Side-chain edits in a minibinder against an adenylate cyclase

The target was an adenylate cyclase from Ignavibacteria, possibly a single domain of it: MSNKIKNSSSKRLEIERKFLVKNNAWRKGAKGVIYQQGYLSTDSSRTVRVRLEGKFGKLTIKGKKIGIAGDEFEYDIPLNDTKYLLKKICKQPIISKKRYKVPHGGLVWEVDVFEGENKGLVIAEVELKNAEQKFKMPAWLGKEVTRDRRFRNANLVANPFSKWKDKLTR

The starting design was a 75-residue minibinder: MKRKLTEEEKKKLAEILGDDLMLAVKLPKGENLSPEERDKAIIFLIIMRTVARNMGIKSEEDLLKLMKEIEKASQ

Folding the sequences together gives this model.
């Protein structure tokens, strides 16, 4: 079904919105995939991520965002290289989470349930074709945090949820 | 199926990697680098080797050629 453009660029424009999750209604029937991700660079103008997605390894390079859109280059990398980078080269600690793909309203939501130093954090993300795309809001969504840098995954390396969750305000 | 980078892709990578891409050229040559410069050079080499692998590039000579092409696209 999904035809990734295999004979085209690894570059794409990433446009996404992020939300907190207010209840567990999203979870029915969904199966999660374990993600382990580390960062070679956490700079917002040059984010370099190594991620183990189940049994697949990825290297992702992200440029600075303009609005909610940013350039992204992503490459498959060998599993052994991925594990080596995560263990020996990436900034510590590694972020662990389980990602669930949740269909709703013609879109596929990615719900991340974080573990370890970020335990208690649950974020729902949806990728959009353009910044103005409208979509039906799942009833289980909470506050939008798209522009809140505390929820940027790369920022969770140095400032995990455990360090600031008690400072969240309504 | 390996693929070449378009000129636009080279430019976007150059914008992201910045002027510091030259550090990645210096590290394999054994030039003196500060600890911060060496860390950055290692990151850029990992990036460039990954991109090169995706393009089917296997030689160090062709890797260096690719790095120079990307650096030039930033100018």
């Amino acid at each position: 079904m999904s035809n990734k453009i295999k004979n085209s660029s690894s570059k794409r424009l990433e446009i996404e919105r992020k939300f907190l999750v207010k209840n567990n209604a999203w979870r029915k029937g969904a199966k999660g995939v374990i993600y382990q991700q580390g960062y070679l660079s956490t700079d917002s103008s040059r984010t370099v991520r190594v991620r183990l997605e189940g049994k697949f390894g990825k290297l992702t390079i992200k440029g600075k965002k303009i609005g909610i859109a940013g350039d992204e280059f992503e490459y498959d990398i060998p599993l052994n290289d991925t594990k080596y980078l995560l263990k020996k080269i990436c900034k510590q600690p590694i972020i662990s989470k389980k990602r669930y793909k949740v269909p709703h309203g013609g879109l596929v939501w990615e719900v991340d349930v974080f573990e370890g130093e970020n335990k208690g954090l649950v974020i729902a993300e949806v990728e959009l074709k353009n910044a103005e795309q409208k979509f039906k809001m799942p009833a289980w969504l909470g506050k939008e945090v798209t522009r809140d840098r505390r929820f940027r995954n790369a920022n969770l390396v140095a400032n995990p949820f455990s360090k600031w969750k008690d400072k969240l305000t309504r | 199926m390996k693929r070449k980078l378009t000129e636009e892709e080279k430019k976007k990578l150059a914008e992201i990697l910045g002027d510091d891409l030259m550090l990645a050229v210096k590290l394999p040559k054994g030039e003196n680098l500060s600890p911060e410069e060496r860390d950055k050079a290692i990151i850029f080499l990992i990036i460039m080797r990954t991109v090169a692998r995706n393009m089917g590039i296997k030689s160090e000579e062709d890797l260096l050629k690719l790095m120079k092409e990307i650096e030039k696209a930033s100018q």

The site was a largely hydrophobic surface formed by target strand residues L40, V48, L59, I61, F73 and Y75 and helical L85, with charged R46, D71 and D81 nearby. The binder's first helix lay against F73 and R46, while its third covered the aliphatic residues and Y75. All structures and effects on binding described here were computed, not measured.

Variant 1 was R3L+I43K. Binder R3, in the N-terminal loop, had touched target S9, and I43, in the third helix, target L40. After these edits, predicted affinity was far lower than for the starting design, which remained the running best. L3 found no lasting partner, K43 lay against target I89 instead, and binder L13 and I46 picked up target I61 and I89. A charge in place of a hydrophobic contact was probably costly, though the edits were not separated.

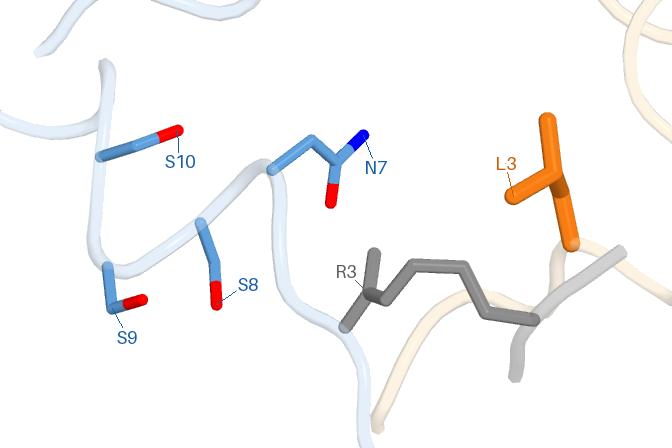
R3L near target N7, S8, S9 and S10, with the old side chain gray, the new one orange and target residues blue. In every panel, a dashed line is a polar contact in that particular model; the description keeps to bonds found in a majority of the models.

Variant 2 was L17D+I43W. Binder L17, in the first helix, had made a backbone hydrogen bond to target R46, and I43 had rested on L40. Under this variant, the modelled interaction was strongly disfavoured. No reliable bound structure emerged, so new contacts could not be read. Tryptophan may have been too bulky beside L40, or aspartate too polar for a leucine's position.

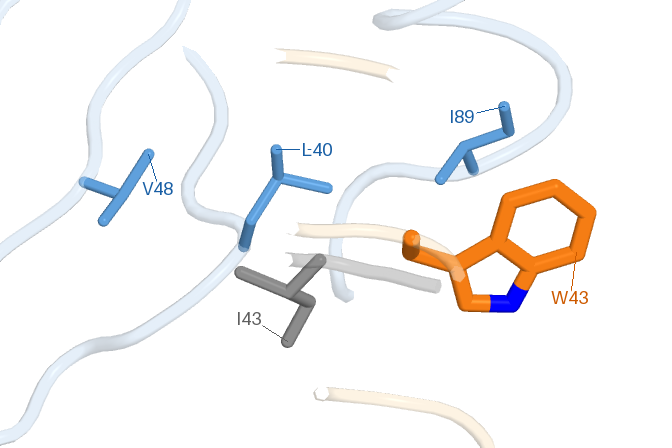
I43W beside target L40, V48 and I89.

Variant 3 was I16L+T50I. Binder I16 had contacted target R46, G63 and F73, with a backbone hydrogen bond to R46, while T50 in the third helix had met L59 and Y75. Predicted binding went down sharply, and the binder's placement became uncertain. Both edits were chemically modest, which suggested that shape mattered at one or both positions.

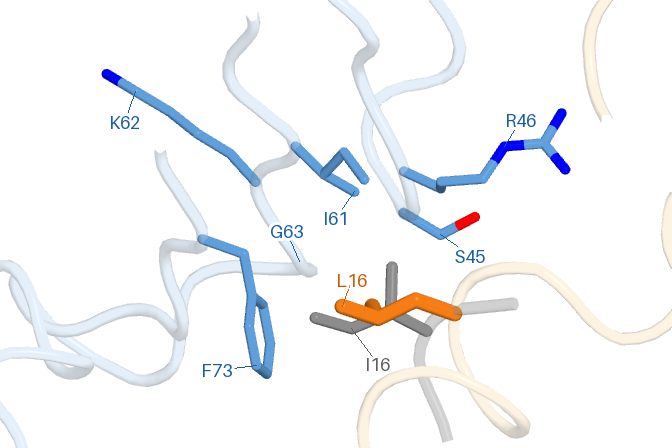
I16L among target R46, I61, G63 and F73.

Variant 4 was R3T+L13I+D20Y+T50N. Binder R3 had touched target S9, L13 had sat on F73, loop residue D20 had grazed R46, and T50 had met L59 and Y75. The prediction was a large regression from the running best, with no dependable pose. Asparagine may have been too polar beside L59, but any of the edits could have contributed.

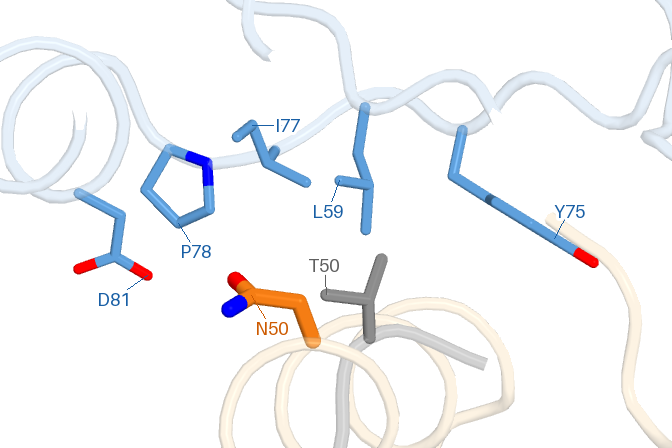
T50N near target L59, Y75 and I77.

Variant 5 was I16A+G18L. Binder I16 had lain against target R46, G63 and F73, and G18, in the following loop, had only brushed R46. Afterwards, predicted affinity was much lower, and the complex could not be modelled with confidence. Alanine would fill less of the space beside F73, and losing glycine could have strained the turn.

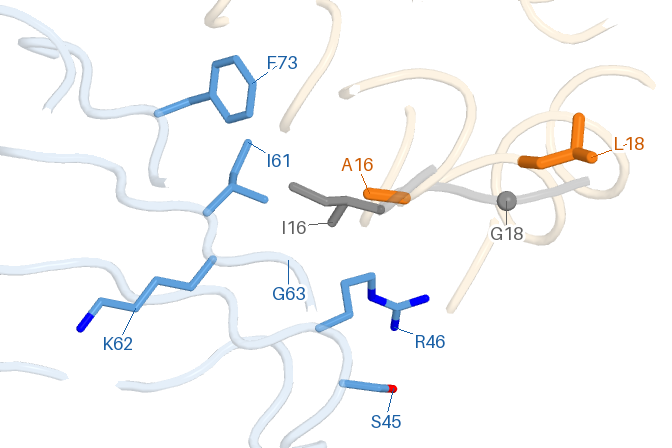
I16A+G18L near target R46, I61, G63 and F73.

Variant 6 was K12Q+L17Q+D20Q+I47Y. Binder K12 had formed a salt bridge with target D71 and touched K11 and F73. L17 and D20 had lain at R46, and I47 against V48 and I61. The interaction was predicted to be heavily disfavoured, and no trustworthy arrangement was found. Glutamine could not preserve the salt bridge, and tyrosine may have crowded the aliphatic patch.

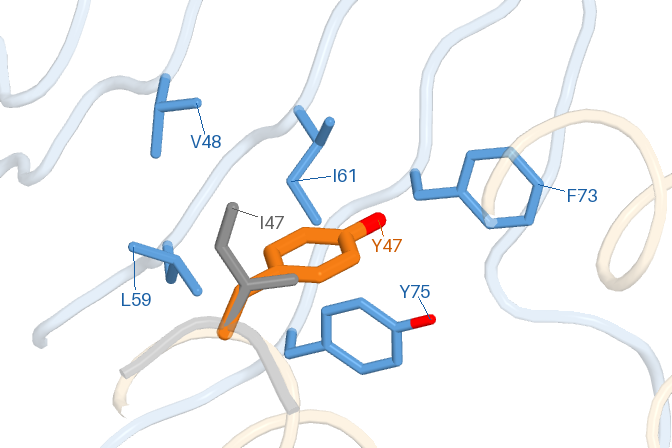
I47Y near target V48, L59 and I61, with the variant laid onto the earlier design's pose.

Variant 7 was R3K+I16V+L17F+N54H. Binder R3 had touched target S9, I16 and L17 had both hydrogen-bonded to R46 through the backbone, and N54 in the third helix had leaned on Y75. Computed binding fell steeply, leaving the pose unresolved. Shrinking one residue and enlarging its neighbour may have spoiled the fit at R46, though no edit was isolated.

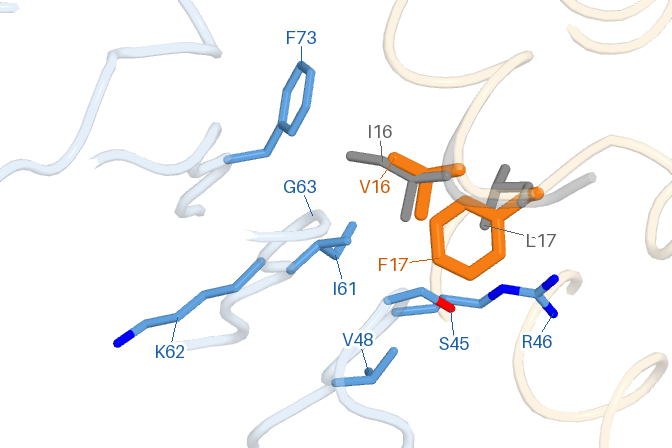
I16V+L17F near target R46, V48, I61 and F73.

Variant 8 was R3G+R49K. Binder R3 had touched target S9, while R49 in the third helix had no persistent partner. The prediction was an improvement, and both edits were carried forward in a new running best. Neither new residue held onto the target. Elsewhere, binder E9 gained a salt bridge with target R12, K12 left target K11, and R53 exchanged its salt bridge with D81 for contact with P78. Any benefit was presumably indirect, perhaps from a more flexible N-terminus.

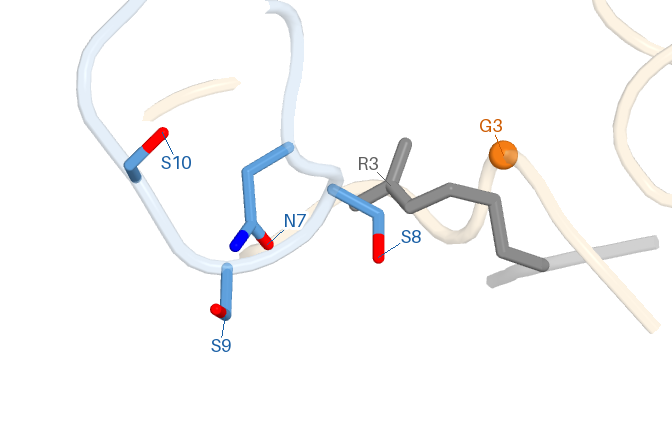
R3G near target N7, S8, S9 and S10.

Variant 9 was K12I+T50F. In the running best, binder K12 had touched target F73 and paired with D71, and T50 had contacted L59, Y75 and I77. After the edits, predicted affinity was far lower. I12 kept both neighbours but not the salt bridge. F50 reached target P78, D81 and L85 while losing Y75. Binder E9 and N54 gained hydrogen bonds to target S9 and S10, but the E9 bridge to R12 and the F44 contact with R46 disappeared. The new contacts apparently could not offset the lost charge pairs and altered packing.

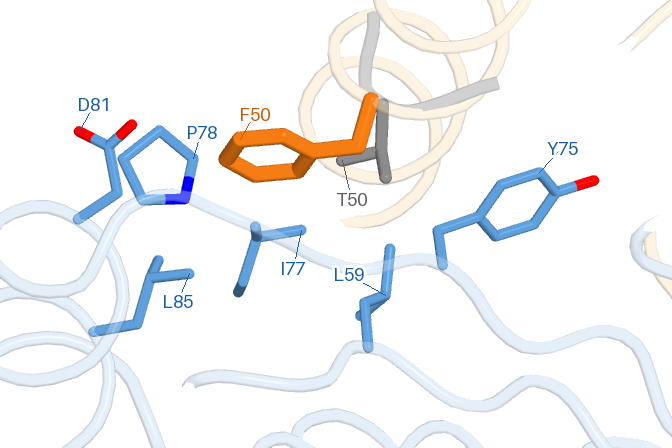
T50F among target L59, Y75, I77, P78, D81 and L85.

Variant 10 was K4E+E9M+K12L+D20E. Binder K4 had grazed target R12. E9 and K12 had both touched F73 and formed salt bridges with R12 and D71 respectively, and D20 had paired with R46. Under this variant, the modelled interaction was strongly disfavoured, with no credible pose. Methionine and leucine could cover an aromatic ring but could not pair with the charges beside it, a plausible cause.

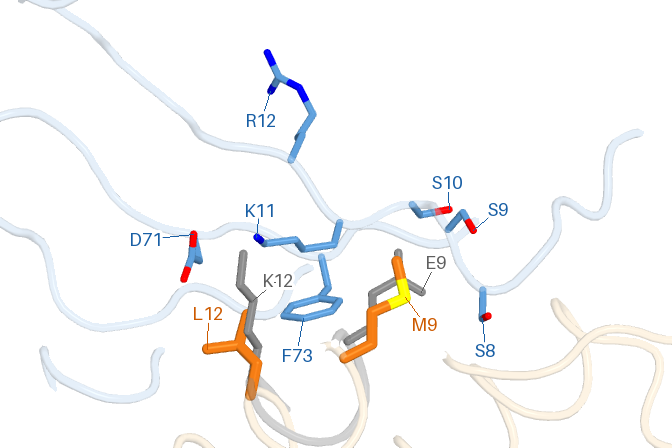
K12L+E9M near target R12, D71 and F73.

Variant 11 was K4E+L5Y+E9R+I47M. Binder K4 and L5 had skimmed target R12, L5 also brushing F73 and Y75. E9 had bridged to R12, and I47 had rested on V48 and I61. Predicted binding dropped a long way, and the binder had no settled position. Arginine facing target R12 would turn attraction into repulsion, although the other edits may have shared the cost.

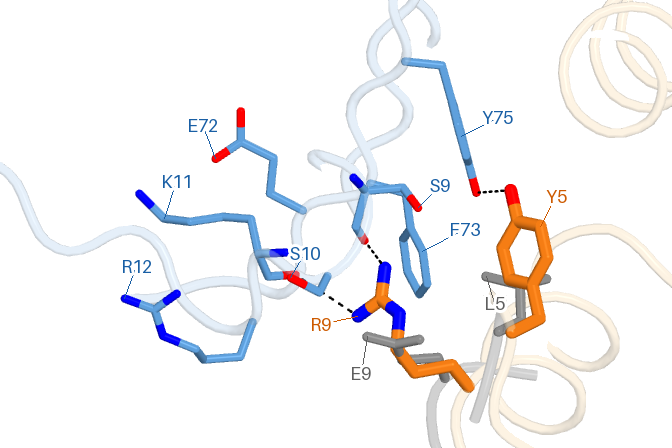
E9R+L5Y near target R12, F73 and Y75.

Variant 12 was K4Q+I46L+V51Y+R53H. Binder K4 had grazed target R12, while in the third helix I46 had touched L85, V51 Y75, and R53 P78. The computed result was a severe regression from the running best, without a reliable complex. A tyrosine may not have fitted where valine had sat against Y75.

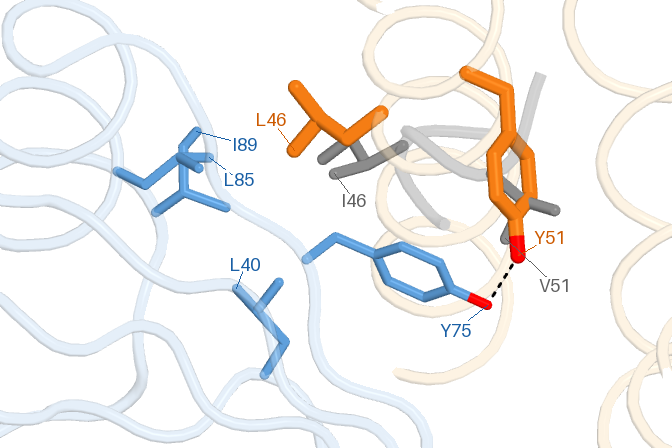
I46L+V51Y near target L40, Y75, L85 and I89.

Variant 13 was G3R+F44N. Binder G3 had made no stable contact, and F44 in the third helix had lain against target R46. After these edits, predicted affinity was lower. Neither new residue engaged the target, and binder E9 lost its salt bridge with R12. That bridge had arrived with the variant containing G3, hinting at a link, but losing an aromatic ring against arginine could equally explain the decline.

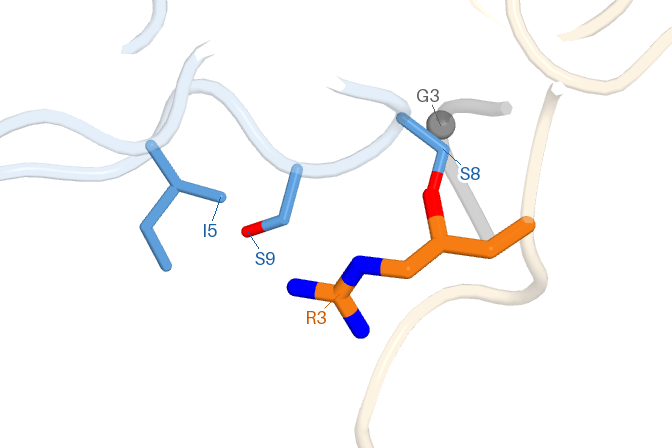
G3R near target I5, S8 and S9, with the old binder laid onto the new pose.

Variant 14 was M1Q+D39E+N54H+L64I. Binder N54 had touched target Y75, whereas terminal M1, third-helix D39 and fourth-helix L64 had no regular partners. The interaction was predicted to be favoured, and all four edits entered the running best. E39 formed a salt bridge with target K91, probably helped by its longer side chain. H54 kept Y75 and added contact with D76, including a hydrogen bond to its backbone. Q1 and I64 stayed off the target. The new polar contacts plausibly outweighed the loss of binder D20's bridge to R46 and of the T50–I77 and R53–P78 contacts. H54 had also appeared in variant 7, so it was no guarantee of a gain.

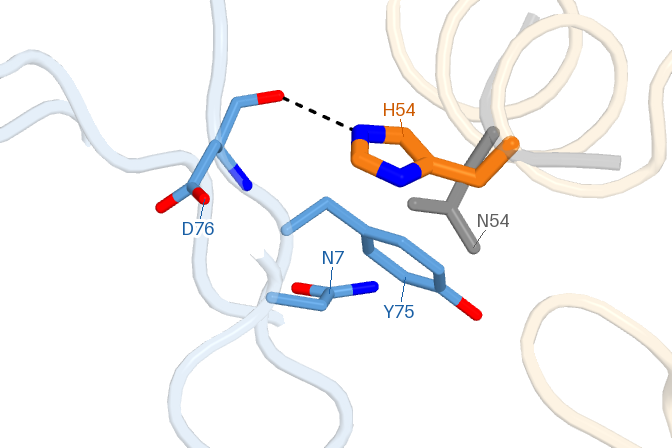
N54H beside target Y75 and D76.

Variant 15 was L5F+L13H+L17I+I46L. Binder L5 and L13 had both rested on target F73, L17 had hydrogen-bonded to R46 through the backbone, and I46 had met L40 and L85. Predicted binding went down greatly, and no convincing pose remained. A larger residue and a more polar one may together have upset the packing around F73.

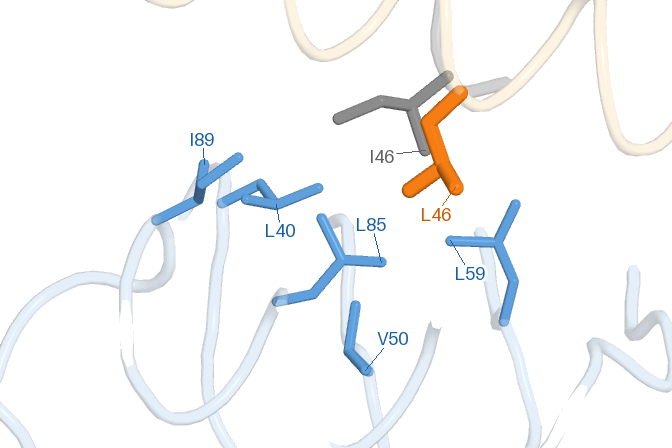
I46L near target L40, L59, L85 and I89.

The best design overall was variant 14, which carried M1Q+R3G+D39E+R49K+N54H+L64I relative to the start and had a confidently predicted interface: QKGKLTEEEKKKLAEILGDDLMLAVKLPKGENLSPEEREKAIIFLIIMKTVARHMGIKSEEDLIKLMKEIEKASQ

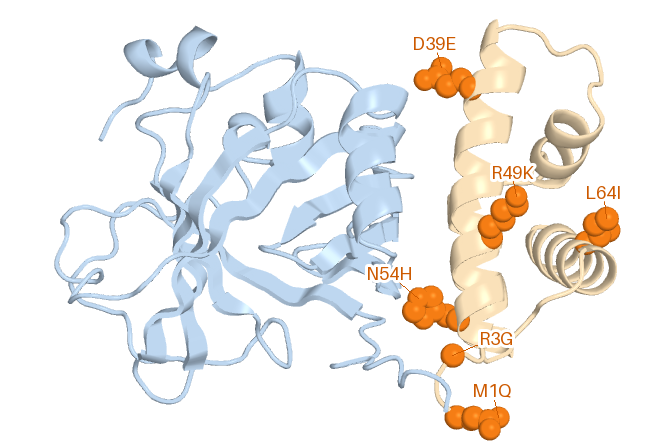
The whole final complex, with the target pale blue, the binder pale orange and side chains that differ from the start as orange spheres.

The predictions favoured keeping the original hydrophobic face, although every variant combined edits, so preferences at single positions remained inferences. On the binder's first-helix side, that meant aliphatic L5, L13 and I16 around target F73, with L17 beside R46. In the third helix, it meant I43, I46 and I47 over target L40, L85, V48 and I61, small T50 and V51 at Y75, and aromatic F44 against R46.

Around that core, the predictions favoured complementary polar groups: acidic binder E9 and E39 facing target R12 and K91, basic K12 facing D71, and H54 hydrogen-bonding to the D76 backbone. The edits to avoid, on this evidence, were those that put bulky rings or charges in place of the core's compact side chains, or removed the charge pairs beside F73. Even isoleucine and leucine swaps in the core appeared only in variants predicted to bind far worse.